# Antibody mutations against a fungal stress-response protein

The target is a stress-response A/B barrel domain-containing protein from the Fusarium solani species complex.

Target sequence: MANRVHRITMFKMPSEADRAVLLEQYNKLSANQQKDGKPYILSMVVGAADEDARSQGYHFVSKTEFASMEDMKYYDEECKAHSDLKTTVKTLGVQGVLTIYFKPQAIGGIDNA

Starting antibody Fv, numbered sequentially along each chain: VH: QVQLQQPGAELVMPGASVKLSCKASGYSFMVHYMHWVKQRPGEGLEWIGEILPYDGKTNDNQKFKGKATLTVDKSSSTAYMQLSSLTSEDSAVYYCARDLWGDDFADGMDYWGQGTSVTVSS VL: DIQMTQSPSSLSASLGGKVTITCKASQDVFIYFAWYQHKPGKGPRLLIHYTSILHPGIPSRFSGSGSGRDYSFSISNLEPVDIATYYCLQSSTGSTFGAGTKLELK

Predicted structure:
């Protein structure tokens, strides 16, 4: 956990119907993701944003965790399950995207202390 | 290093068919769409279609229905486009291009072949 | 089918100057918009994807913006290597190139 690569992707996607399709695609990603026949995404948390003016128009978030930069590169460049998600996303009304990734510099909370 | 290798030229007869090749190397061929693009002399770029090597699924420009057929050979990492019933209107440079792969919905043709010049002559 | 209207068809500009090229789509194409550079004898080169995101290795003097149906692309601090034809591309529904803009130096 401490050495993981954390990744956040946020979408500006005003259509509720489109967000439902996107959520289903992330469920398929979770079920089908594999590297050399084994699951490799260590954590995936996905959801629609609750209403809040501070959200600045972002409607949907995906947070993933990988064991290494190599695994994140595999996710982006070689993973078939991720390719299937991207193909479907191209049919959806995306008006903006933000992706960031990082390695933890501070870790806390009751479960991680 | 990502590379897309295309033959430089093809000379073909009117009414014939030609099968253009695009040999890919340096990346995971199976999970990147391969696009095909046409350019006639003195004209702009025209999208023909795309194919996903993994399952052979295509998205094709309706204008090229019946003219262009996209296929792949997974074992050689080679994409093909067959042009049928050739006329002078088919004389053009034909490019293959790999789709961009990155963020959760990456899009764009980030690597291109050098193009094959097809000349249809009597 | 989505139609693309790219303007202007040709440009003449001075070294160090700035040019702007526009494209209009016949329907909303959202973020699914890109810009390409094409020089004779080479394959096209991706400059900008997702409307405004520079492809790795592309200088920051290239920029893109837009939404809905209206998109624009600019080059600032023009250099001789920028002589080329530029194309917009929508990829929301199939893919459609604009007709192209030939850039020449004065």

All structures, gains and losses described here are computational estimates rather than measurements.

## Trial 1

Problem: What does VH Y33V/D107N with VL F30L do to the starting design?

Solution: Computed binding goes down. Originally, VH Asp107 forms a salt bridge with target Lys90, VH Tyr33 grazes target Thr87, and VL Phe30 rests on target Gly93. The variant loses a charge and two aromatic rings, but its pose is too uncertain to show which matters.

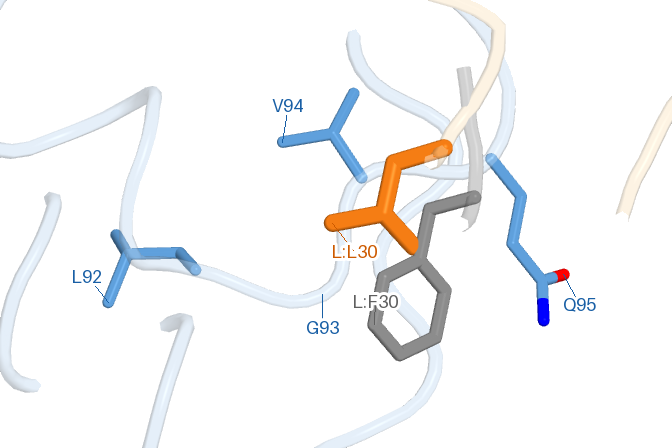
VL F30L near target Gly93, with the old side chain gray, the new one orange and target residues blue. Each close-up shows one of several predicted models, with close polar atoms joined by dashes; some don't hold up in repeat predictions, and the text doesn't count them.

## Trial 2

Problem: How does VH S28R/D99N/D107V compare with the starting design?

Solution: It scores below it, with no reliable pose. VH Ser28 originally sits against target Glu78, while both aspartates pair with target Lys90. Removing both negative partners may leave that lysine poorly compensated.

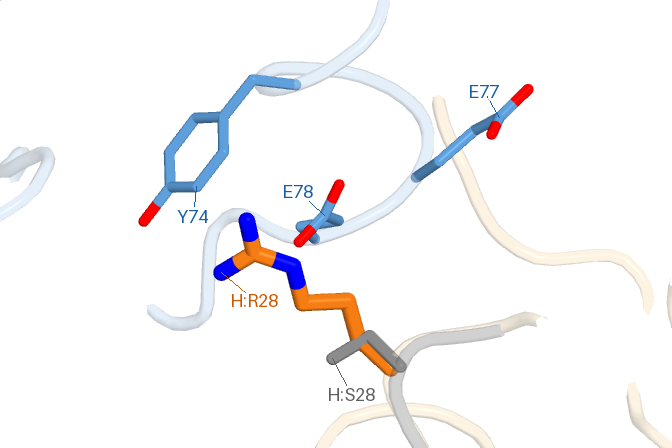
VH S28R, overlaid on the earlier pose, near target Glu77 and Glu78.

## Trial 3

Problem: What follows from VH G102T/A106R/D107G, all in CDR-H3?

Solution: The result is a predicted gain, and this becomes the current lead. Where VH Ala106 had no stable contact, arginine lies along the target helix at Lys86, Thr87 and Lys90, hydrogen bonding to Thr87. VH position 102 loses its backbone hydrogen bond to target Lys86, and position 107 its salt bridge, so Asp107 is dispensable here. The added packing may outweigh these losses and the arginine's like charge near Lys90.

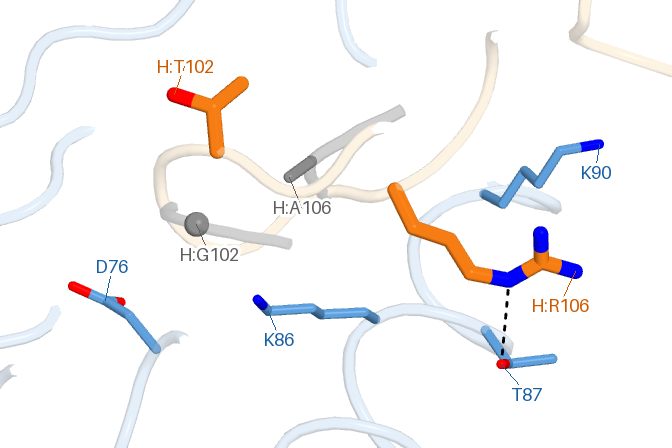
VH A106R and G102T near target Lys86, Thr87 and Lys90.

## Trial 4

Problem: What is the effect of VH F105L alone?

Solution: It is predicted to strengthen binding and is carried forward. Leucine keeps the phenylalanine's contacts with target Val89, Val94 and Val97 and adds Phe11. A smaller, flexible side chain may fit this hydrophobic patch better, although VH Asp103 and Arg106 each lose a hydrogen bond.

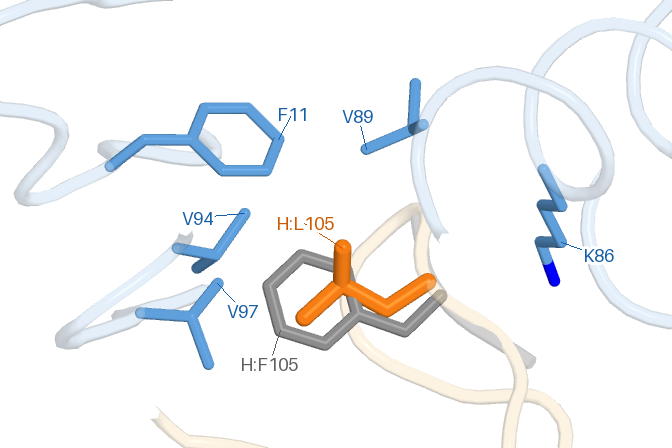
VH F105L among target Phe11, Val89, Val94 and Val97.

## Trial 5

Problem: How does VL S91I, in CDR-L3, affect the current lead?

Solution: It brings a large predicted loss. The serine's backbone hydrogen bonds to target Lys90. Isoleucine has the same backbone groups, so its branched bulk may be the difficulty, though no dependable pose confirms this.

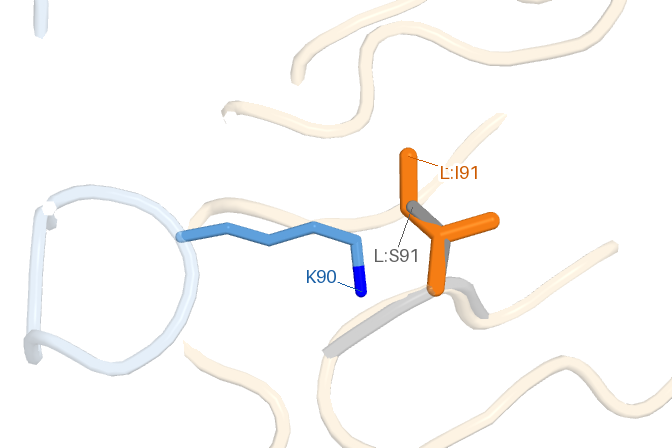
VL S91I, overlaid on the earlier pose, beside target Lys90.

## Trial 6

Problem: What happens with VH S28G and VL Y32A?

Solution: The pair scores far below the current lead and has no settled pose. VL Tyr32 hydrogen bonds to the backbone of target Val89 and Leu92 and packs against Lys90 and Val94. Alanine offers neither ring nor hydroxyl, a plausible cause, but glycine also removes the VH side chain beside target Glu78.

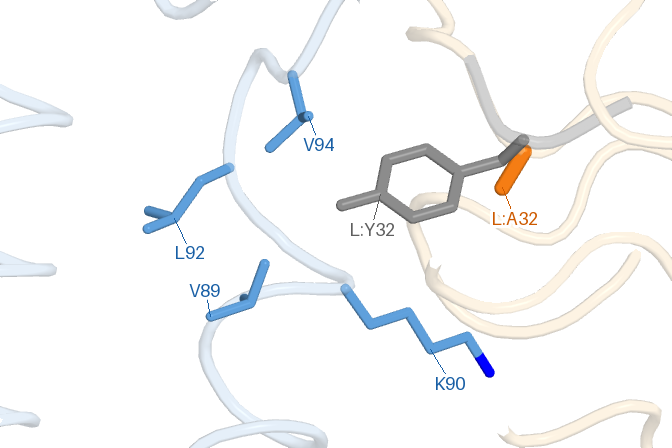
VL Y32A near target Val89, Lys90, Leu92 and Val94.

## Trial 7

Problem: How does VH V31H/D104T fare?

Solution: Computed binding drops sharply, and the pose is unresolved. In the current lead, VH Val31 nestles against target Glu78 and Lys80. VH Asp104 forms a salt bridge with target Arg7 and hydrogen bonds to Tyr26, Tyr75 and His82. Neutral threonine probably cannot sustain that network, though the bulkier histidine may also contribute.

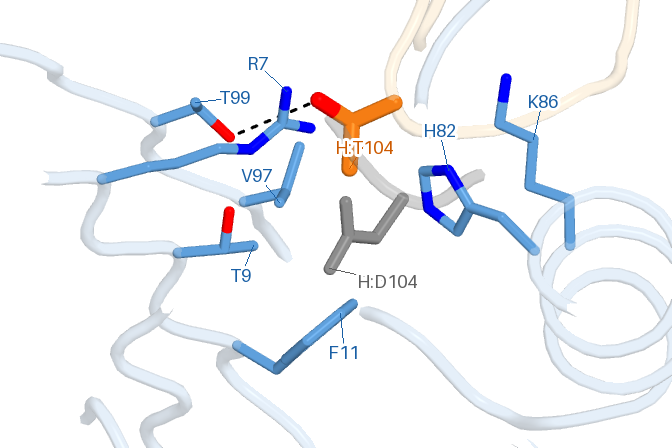
VH D104T near target Arg7, Thr9 and His82.

## Trial 8

Problem: What does VH H32N/Y54E/R106Q change?

Solution: It is predicted to weaken binding. VH Glu54 adds a salt bridge to the tyrosine's contact with target Lys80, and VH Glu50 gains one with Lys90. However, VH Asn32 loses the histidine's hydrogen bond to the target Glu77 backbone, and VH Gln106 only brushes Lys90 where arginine lay against both Lys86 and Lys90. Better charge matching apparently does not repay the lost contacts.

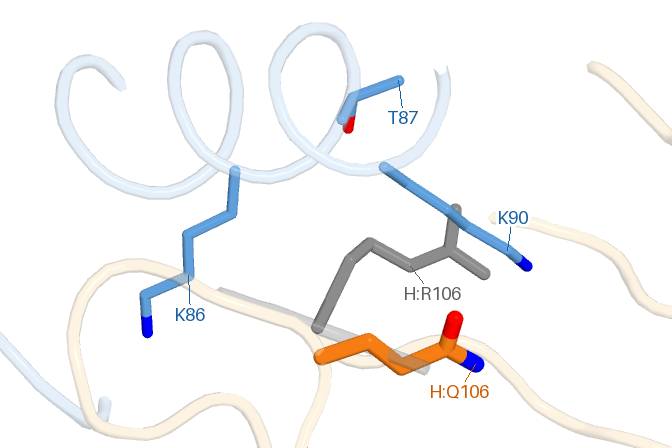
VH R106Q near target Lys86, Thr87 and Lys90.

## Trial 9

Problem: What comes of VH Y33W/W101Q?

Solution: The pair scores above the current lead and replaces it. In CDR-H1, tryptophan turns a glancing contact with target Thr87 into packing and a hydrogen bond. In CDR-H3, glutamine keeps contact with target Lys86 but gives up Asp76, Glu77 and Ser83. A large ring may be more useful at 33 than amid those polar residues, though neither mutation is tested alone.

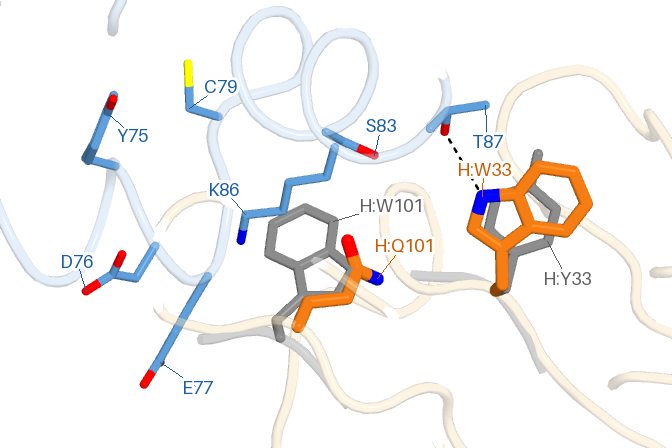
VH W101Q and Y33W near target Ser83, Lys86 and Thr87.

## Trial 10

Problem: How does the design respond to VH M30S/Y54S with VL S95D?

Solution: Computed binding rises greatly, giving a new current lead. VH position 54 still touches target Lys80, and the other two sites make no lasting contact before or after, so local contacts do not explain the gain. The pose shifts: VH Trp33 reaches target Lys90, and VH Glu50 and Asp103 form salt bridges with target Lys90 and Arg7, respectively. These may outweigh the losses, including VH Val31's backbone hydrogen bond to target Ser83.

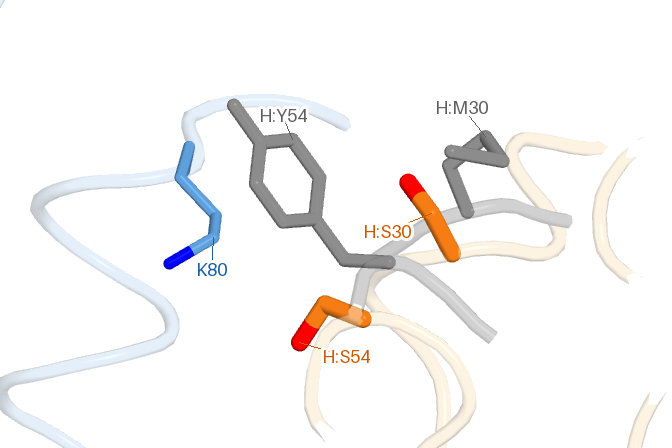
VH Y54S and M30S, with target Lys80.

## Trial 11

Problem: What does VL Y32V do by itself?

Solution: It is predicted to be harmful. In the current lead, the tyrosine lies against target Val94 and Gln95 and hydrogen bonds to the Gly96 backbone. Valine, apparently too short, holds no contact. The pose moves, and VH Asp103 loses its salt bridge with target Arg7.

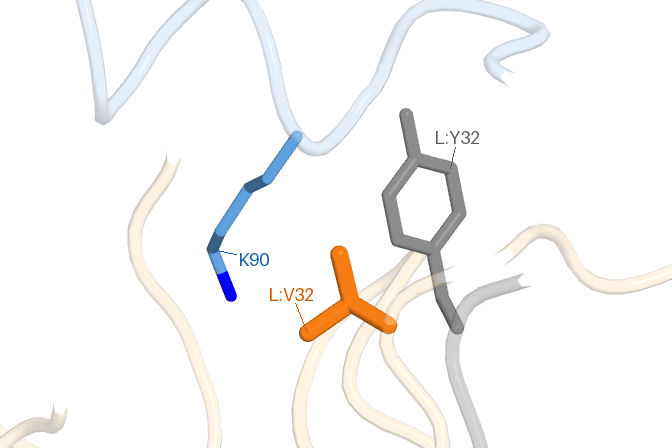
VL Y32V near target Lys90, with the old binder overlaid on the new pose.

## Trial 12

Problem: What is the outcome of VH N59V/D103N/R106K?

Solution: The predicted loss is large, with no trustworthy pose. VH Asn59 only skims target Lys90, but VH Asp103 pairs with target Arg7, and VH Arg106 hydrogen bonds to the backbone of target Lys90 and Leu92. Asparagine lacks the aspartate's charge and lysine lacks arginine's forked set of donors, so these conservative-looking mutations could each be costly.

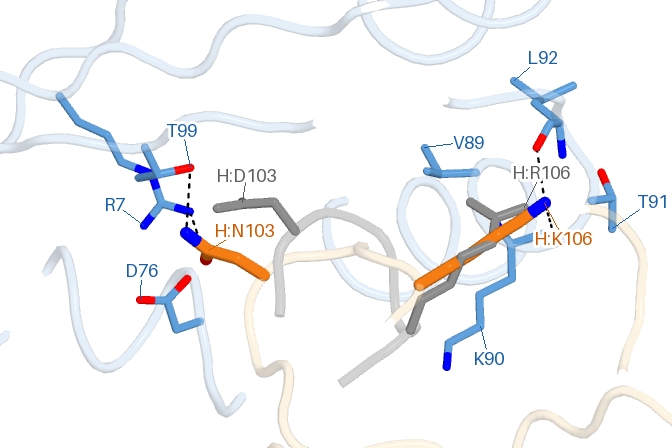
VH D103N and R106K near target Arg7, Lys90 and Leu92.

## Trial 13

Problem: Where does VH D103T with VL I31P/Y32F stand?

Solution: It scores far below the current lead. VH Thr103 loses the salt bridge to target Arg7, which passes to VH Asp104 in a shifted pose. VL position 31 moves from target Gly96 to Val94, and VL Phe32, lacking the hydroxyl, leaves the strand for target Lys90. Both chains seem to lose anchors, so no single mutation can be blamed.

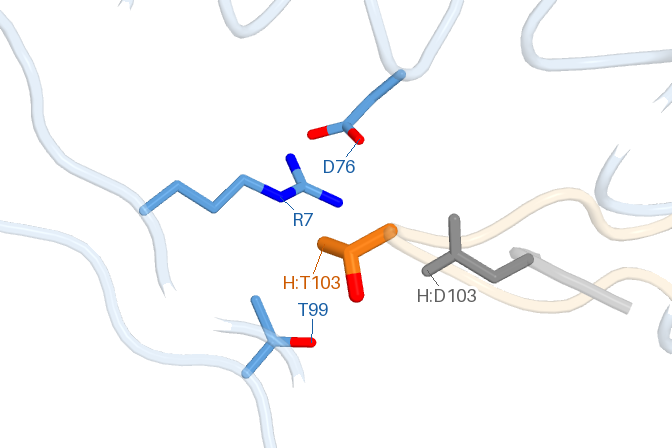
VH D103T near target Arg7, Asp76 and Thr99, with the old binder overlaid on the new pose.

## Trial 14

Problem: What results from VH L105I with VL F30A?

Solution: The pair is predicted to weaken binding severely, leaving the pose uncertain. In the current lead, VH Leu105 rests against target Lys86 and Lys90, and VL Phe30 covers target Gln95. Isoleucine's branch near the backbone may distort CDR-H3, while alanine removes the ring; their effects cannot be separated.

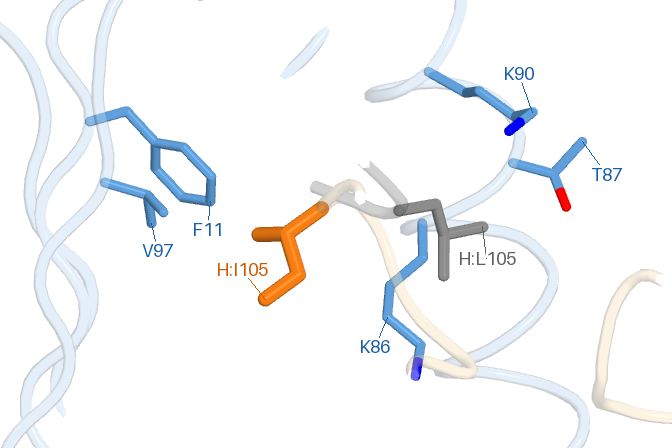
VH L105I, overlaid on the earlier pose, near target Lys86 and Lys90.

## The best design and what the target favors

The trial 10 design is best overall and scores far above the start, with a confidently predicted interface. It carries VH M30S/Y33W/Y54S/W101Q/G102T/F105L/A106R/D107G and VL S95D.

Final sequence: VH: QVQLQQPGAELVMPGASVKLSCKASGYSFSVHWMHWVKQRPGEGLEWIGEILPSDGKTNDNQKFKGKATLTVDKSSSTAYMQLSSLTSEDSAVYYCARDLQTDDLRGGMDYWGQGTSVTVSS VL: DIQMTQSPSSLSASLGGKVTITCKASQDVFIYFAWYQHKPGKGPRLLIHYTSILHPGIPSRFSGSGSGRDYSFSISNLEPVDIATYYCLQSSTGDTFGAGTKLELK

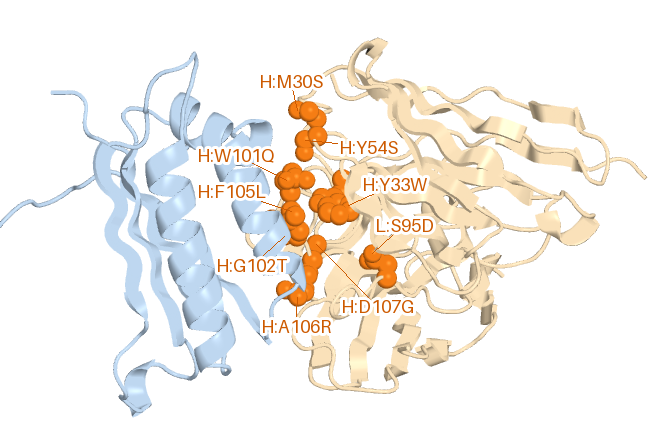
The final complex, with the target pale blue, the binder pale orange and mutated side chains as orange spheres.

The predictions favor surrounding target Lys90 with both charge and packing: acidic VH Glu50, aromatic Trp33, aliphatic Leu105, and Arg106 donating hydrogen bonds to the target backbone. Nearby, polar VH Gln101 bonds to target Lys86, while VH Val31, His32 and small Ser54 cover the target's Glu77 to Ser83 stretch.

On the target's strands, they favor an acid facing Arg7, here VH Asp103, and ring-bearing or hydrophobic side chains along Gln95 to Val97, supplied by VL Phe30, Ile31, Tyr32 and Tyr50.

Single mutations argue against shrinking VL Tyr32 or putting branched bulk at VL Ser91. Combined mutations suggest, less firmly, avoiding neutral residues at VH 103 and 104 and replacements for VH Arg106, even ones that look chemically similar.